Client: The target is a VapC family toxin of a type II toxin-antitoxin system from Bacteroidota: MGRVNYLLDTNAIIDYLGGRLPENGMLFLDEVVNNVPQISFVTHIELLSFKSTEKHESILKDFINDSVVHYIHASITEKTVDIRKTYAIKVPDAIIAATAIHHNLTLVTRNIKDFDKIPDLKLLNPHLI

The starting design is a 63-residue minibinder: MLKLPDRYKGLGSPEDVEALFSLFVHTQGLDPSREEENFQRFVAHLDAHPGRVAYIRRLLNAK

A model of the two together, with the target as the first chain:
């Protein structure tokens, strides 16, 4: 099947649920979430652990419960290590990148600059669609 | 708490709608003291995004 599948980062989720995306980005993410959103376990942790998200917890839990949450396992761990050895990138971001590559997902993020040095990683900025 | 128009009847519990509205105000950087104006903007946003409304209905009414 030639369908492109997406991994959503924390900021993309917050921006979508808060309606802070340009019209095309909102329409794009409407489609993505209606075809079951996918996130890394890092994103699950970030959504529920930041003080800035504490008062929105019920909606964020509902989003997570509707999502596929990808956990780390041996081959993603090995890919994370390879990314960390090659690029200056923090461990949480390296896990997200490795997860996207392993599952052949396009990472939806506004932080293109953090990730664009990783050549195998497909990226989409929902603010620039 | 401000009430949604009848076209959004059953969108979710009052608590869930308040959480969604609060997130909208926060992420848009709106002045929280302008509650009625902010709510009018929130309703206009829902009107413009029927795909989002469809997702929210499913999400909040599935539990």

What does the site look like?

Consultant: It is mostly helical. The binder's first helix lies against target Leu17, Gly18, His56 and Ile59, its second reaches Gly19 and Met26, and its third runs across Tyr16, Val33, Asp62 and Asp66. All structures and binding outcomes here are computed predictions, not measurements. Each candidate is compared with the incumbent, the best design so far.

Client: What happens on changing binder tyrosine 55 to glutamine?

Consultant: The modelled interface deteriorates sharply. Tyr55, in the third helix, rests against target Tyr16 and Val33, and with glutamine no reliable bound arrangement emerges. A smaller, polar side chain probably cannot replace the ring on this hydrophobic patch.

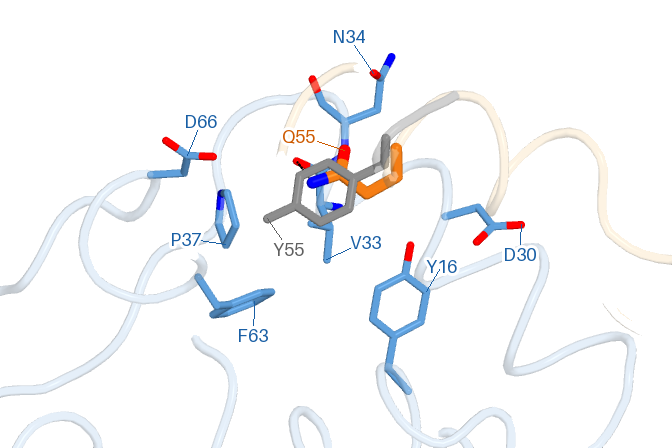
Tyrosine 55 to glutamine near target Tyr16, Val33 and Phe63, with the old side chain gray, the new one orange and target residues blue. The close-ups each come from a single predicted structure, whose polar contacts are dashed; a bond that most other predictions lack is treated as absent in the text.

Client: And binder leucine 23 to isoleucine?

Consultant: That is predicted to be neutral. From the first helix, both side chains touch target Leu17, Gly18 and His56. An equally large hydrophobic residue apparently fills the space about as well.

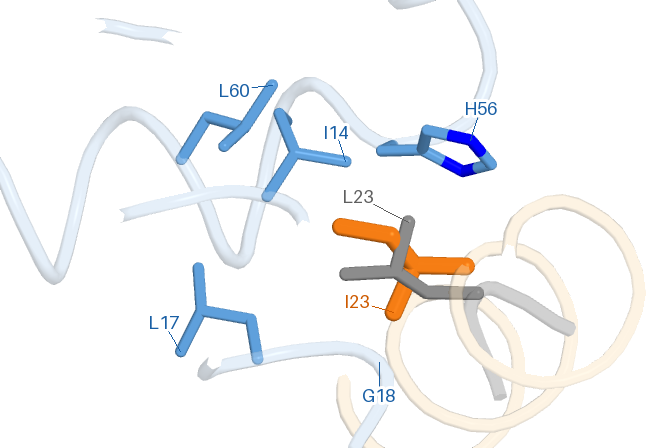
Leucine 23 to isoleucine beside target Leu17, Gly18 and His56.

Client: How does binder leucine 59 to tyrosine fare?

Consultant: It ranks about level with the incumbent. Leu59, in the third helix, lies against target Asp62 and Asp66. Tyrosine keeps only Asp66, while binder Leu60 picks up the contact with Asp62, which may offset the loss.

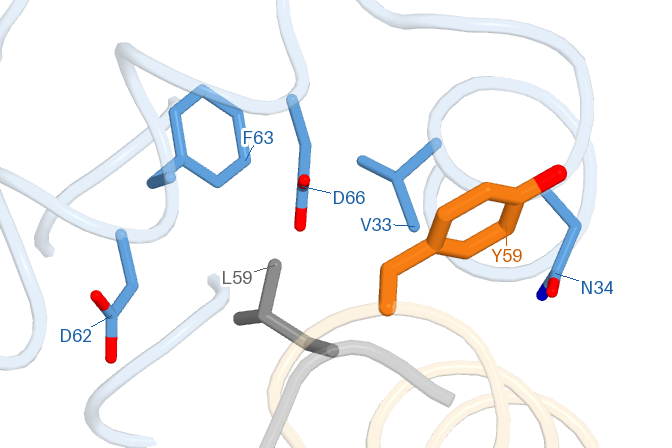
Leucine 59 to tyrosine near target Asp62, Phe63 and Asp66.

Client: What about the same leucine 59 to proline?

Consultant: This is predicted to be strongly deleterious. Where leucine meets target Asp62 and Asp66, proline leaves the complex without a dependable model. Since tyrosine is tolerated, the likely problem is the backbone: proline lacks the amide hydrogen a helix needs.

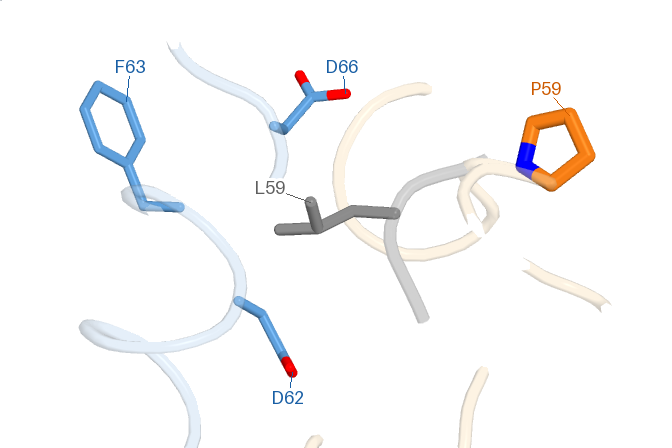
Leucine 59 to proline, laid onto the earlier design's pose, near target Asp62, Phe63 and Asp66.

Client: And binder serine 22 to proline?

Consultant: It ranks far lower. Ser22 only grazes target Lys55 and His56, yet the proline version cannot be placed on the target with confidence. With so little contact to lose, distortion of the first helix is the plausible cause.

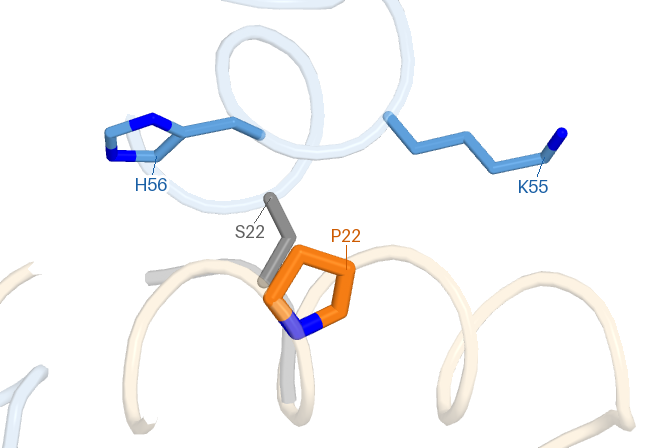
Serine 22 to proline near target Lys55 and His56.

Client: What does binder leucine 23 to valine do?

Consultant: It is expected to reduce affinity. Valine still touches target His56 but no longer reaches Leu17 or Gly18. Elsewhere, the hydrogen bond from binder Arg58 to target Asn34 disappears, as does an unfavorable approach of binder Asp16 to target Asp62. Isoleucine is also branched near the backbone and is tolerated, so valine is probably just too short.

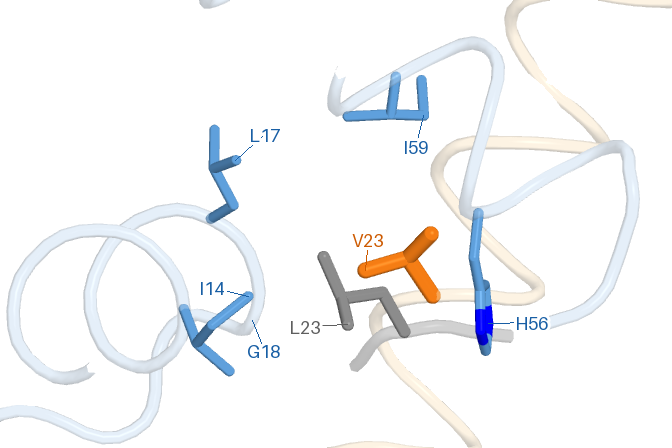
Leucine 23 to valine beside target Leu17, Gly18 and His56.

Client: How about binder glutamine 28 to lysine?

Consultant: Predicted binding is essentially unchanged. Gln28, in the first helix, hydrogen bonds to the backbone of target Gly18 and Gly19, and lysine retains only the Gly19 bond. Neither that loss nor the added charge seems to matter much.

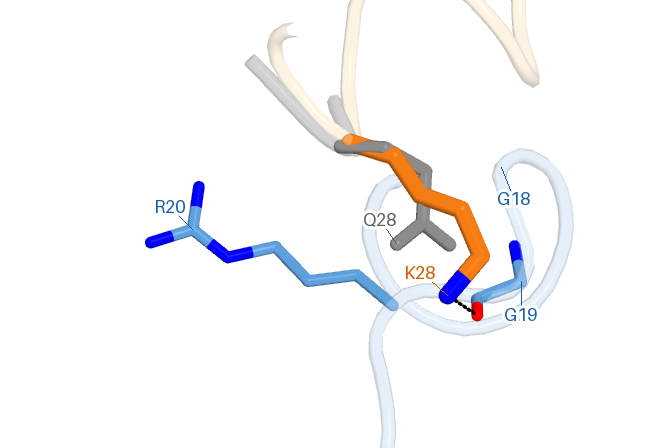
Glutamine 28 to lysine near target Gly18, Gly19 and Arg20.

Client: And binder tyrosine 55 to arginine?

Consultant: That is predicted to impair binding severely. In place of tyrosine's fit against target Tyr16 and Val33, there is no trustworthy docking at all. Arginine is long but flexible and charged, so, taken with glutamine, it suggests that this patch needs a flat, largely nonpolar ring.

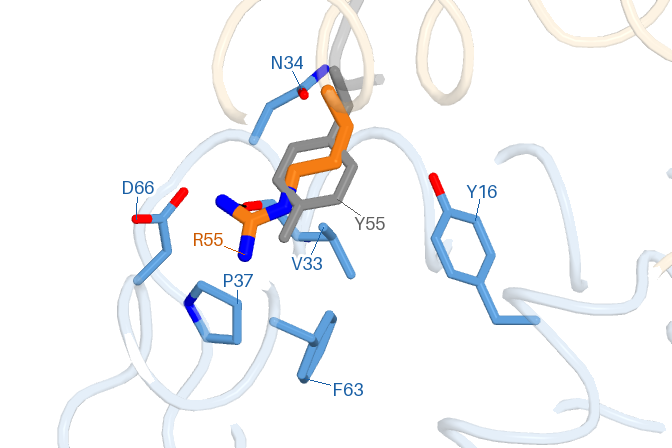
Tyrosine 55 to arginine near target Tyr16, Val33 and Phe63.

Client: What comes of binder alanine 48 to serine?

Consultant: The modelled interface neither gains nor loses appreciably. Ala48, at the end of the second helix, just brushes target Glu23, and serine makes no lasting contact. Exchanging small residues at this edge appears harmless.

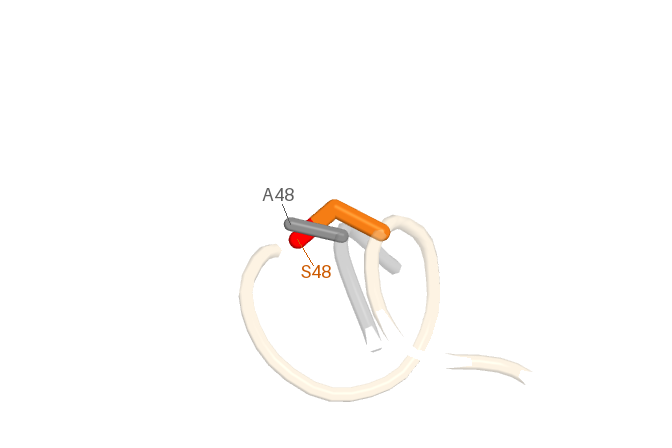
Alanine 48 to serine, with no target residue close enough to be drawn.

Client: And binder phenylalanine 24 to leucine?

Consultant: The candidate ranks about the same. Phe24, in the first helix, hardly meets target Gly18, whereas leucine settles against it. That extra contact is apparently too minor to count.

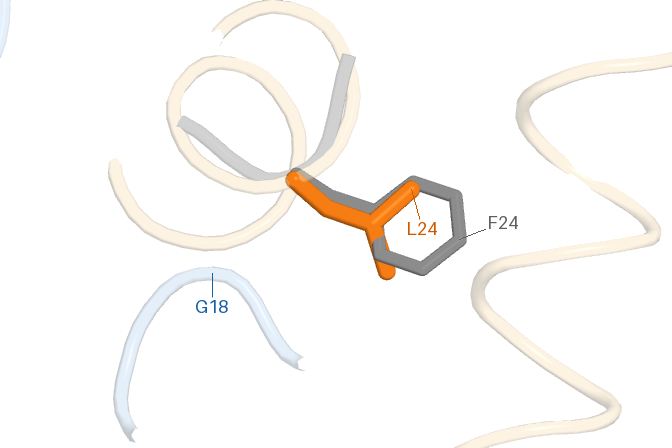
Phenylalanine 24 to leucine near target Gly18.

Client: What if phenylalanine 24 goes to tyrosine?

Consultant: The substitution is predicted to be neutral. Like phenylalanine, tyrosine only skims target Gly18, and its hydroxyl finds no partner on the target. The incumbent is still the starting design.

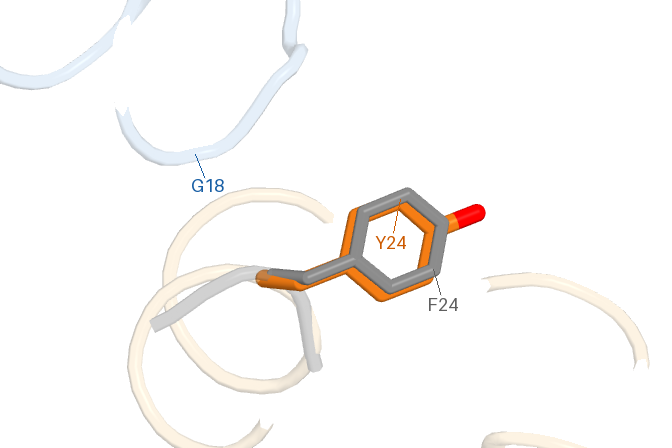
Phenylalanine 24 to tyrosine near target Gly18.

Client: How does binder alanine 48 to isoleucine do?

Consultant: Affinity is expected to fall steeply. No convincing complex is predicted, and alanine's faint contact with target Glu23 does not explain why. As serine is tolerated, a bulky, branched residue may disturb the end of the binder's second helix.

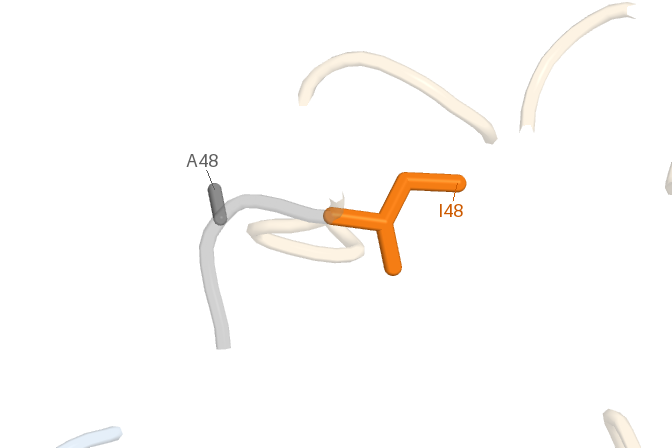
Alanine 48 to isoleucine, with no target residue near enough to appear.

Client: And binder glutamine 28 to asparagine?

Consultant: This is predicted to improve binding, and the candidate becomes the incumbent. Asparagine keeps the hydrogen bond to the backbone of target Gly18 and gives up the one to Gly19, so contacts alone do not explain the gain. Being shorter than glutamine or lysine, it may lose less flexibility when it binds.

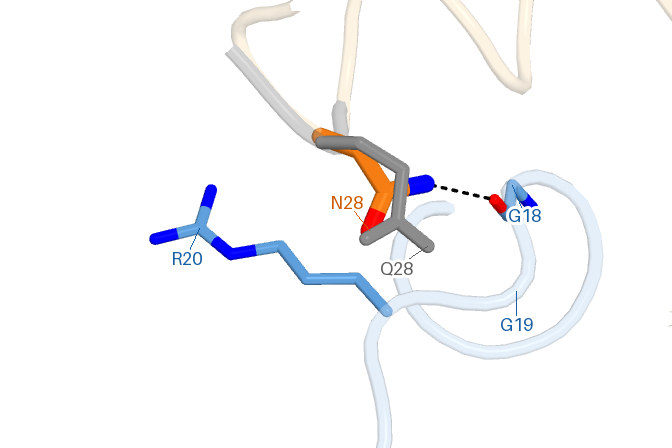
Glutamine 28 to asparagine near target Gly18, Gly19 and Arg20.

Client: With Asn28 in place, what about binder arginine 52 to phenylalanine?

Consultant: The modelled interface improves greatly, so Phe52 is carried forward. Arg52, in the third helix, lies against target Tyr16 and Leu17 and hydrogen bonds to their backbone. Phenylalanine gives up those bonds, keeps the packing and extends it to Met26, while the bond from its own backbone to target Asp30 survives. These hydrophobic neighbors probably suit a ring better than a buried charge.

Client: Does anything else shift?

Consultant: Yes. Binder Leu23 gains a backbone hydrogen bond with target His56, binder His26 meets target Phe50, and binder Tyr55 hydrogen bonds to target Asp66. Meanwhile, binder Thr27 loses its hydrogen bonds to target Gly18 and Arg20, and binder Gly51 loses its bond to target Asn34. The binder seems to resettle, so the benefit may extend beyond the ring itself.

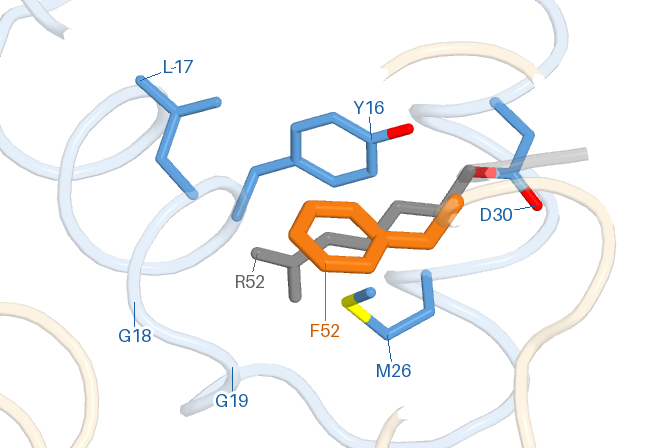
Arginine 52 to phenylalanine among target Tyr16, Leu17, Met26 and Asp30.

Client: What follows from binder threonine 27 to valine?

Consultant: It ranks alongside the incumbent. These similarly shaped residues both sit against target Gly18 and Arg20 from the first helix. Threonine's hydroxyl no longer bonds to the target in this design, which probably makes it dispensable.

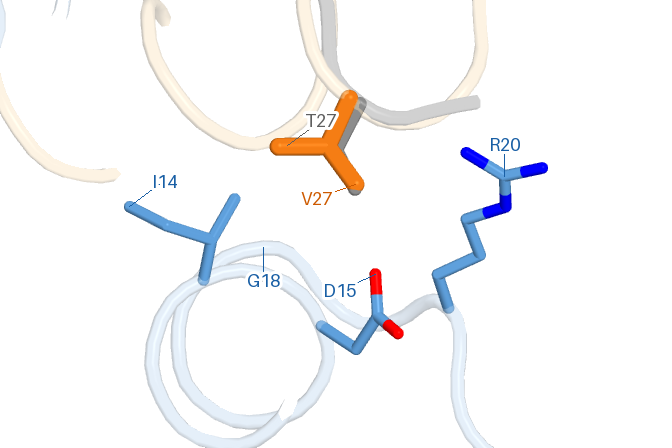
Threonine 27 to valine beside target Gly18 and Arg20.

Client: And binder glycine 51 to phenylalanine?

Consultant: No real change in affinity is expected. Gly51, early in the third helix, is only marginally in touch with target Tyr16 and Asp30. The ring leans on Asp30, but an acidic side chain presumably offers it little hydrophobic reward.

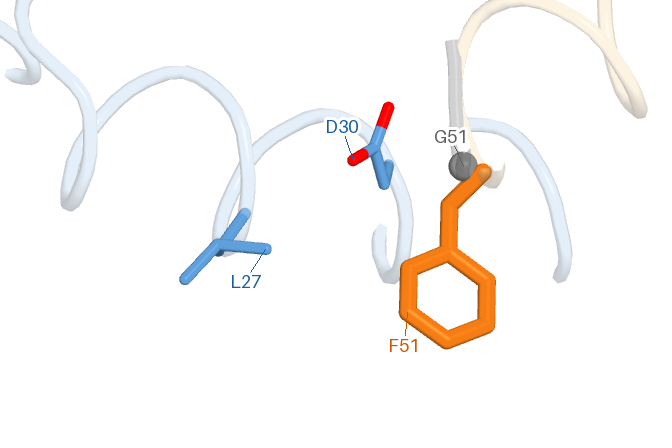
Glycine 51 to phenylalanine near target Leu27 and Asp30.

Client: How about binder lysine 3 to glutamate?

Consultant: The charge reversal is predicted to be neutral. This position lies in the binder's opening loop, where neither residue makes sustained contact with the target.

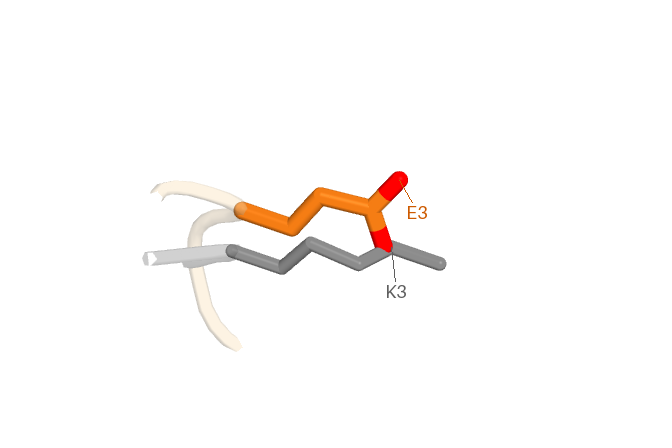
Lysine 3 to glutamate, with no target residue close enough to show.

Client: And binder serine 22 to aspartate?

Consultant: The ranking hardly moves. In the incumbent, Ser22 hydrogen bonds to target His56 through both side chain and backbone, whereas aspartate only brushes Lys55 and His56. Those bonds may be worth little, or the nearby positive charge of Lys55 may compensate.

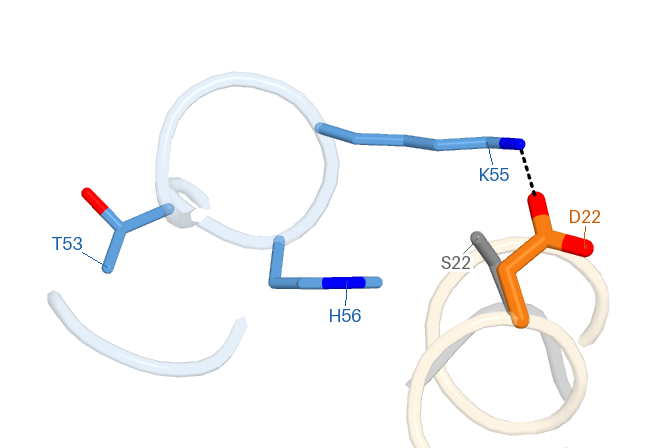
Serine 22 to aspartate near target Thr53, Lys55 and His56.

Client: Which design is best overall?

Consultant: The one carrying glutamine 28 to asparagine and arginine 52 to phenylalanine. It ranks far higher than the start, and its interface is predicted with confidence: MLKLPDRYKGLGSPEDVEALFSLFVHTNGLDPSREEENFQRFVAHLDAHPGFVAYIRRLLNAK

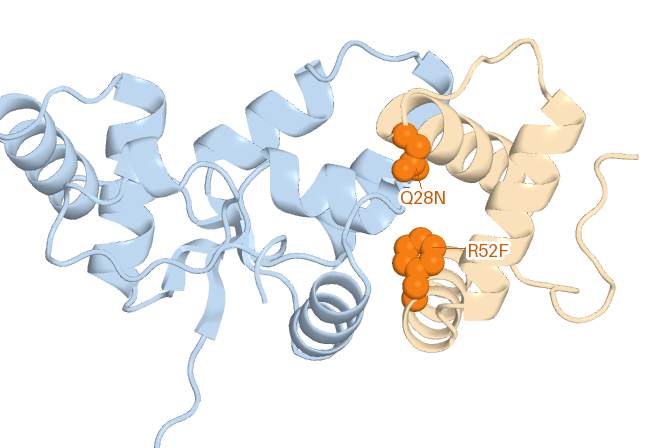
The whole final complex, with the target pale blue, the binder pale orange and the side chains that differ from the start as orange spheres.

Client: So what does this target want from a binder?

Consultant: The predictions favor a hydrophobic core built on three binder positions. Position 52 does best with phenylalanine, against target Tyr16, Leu17 and Met26. Position 55 favors tyrosine, whose ring covers target Tyr16, Val33 and Phe63 while its hydroxyl can reach Asp66. Position 23 needs the reach of leucine or isoleucine to meet target Leu17, Gly18 and His56.

At the rim, they favor a short amide at binder position 28, bonded to the backbone of target Gly18. Binder Arg58 and Lys63 form salt bridges with target Asp66 and Asp62 in the final model, though their worth is untested. Binder positions 3, 24, 27 and 51 tolerate the alternatives tried, without predicted gain.

The predictions argue against glutamine or arginine at binder position 55, a side chain as short as valine at 23, isoleucine's bulk at 48, and proline at the helical positions 22 and 59.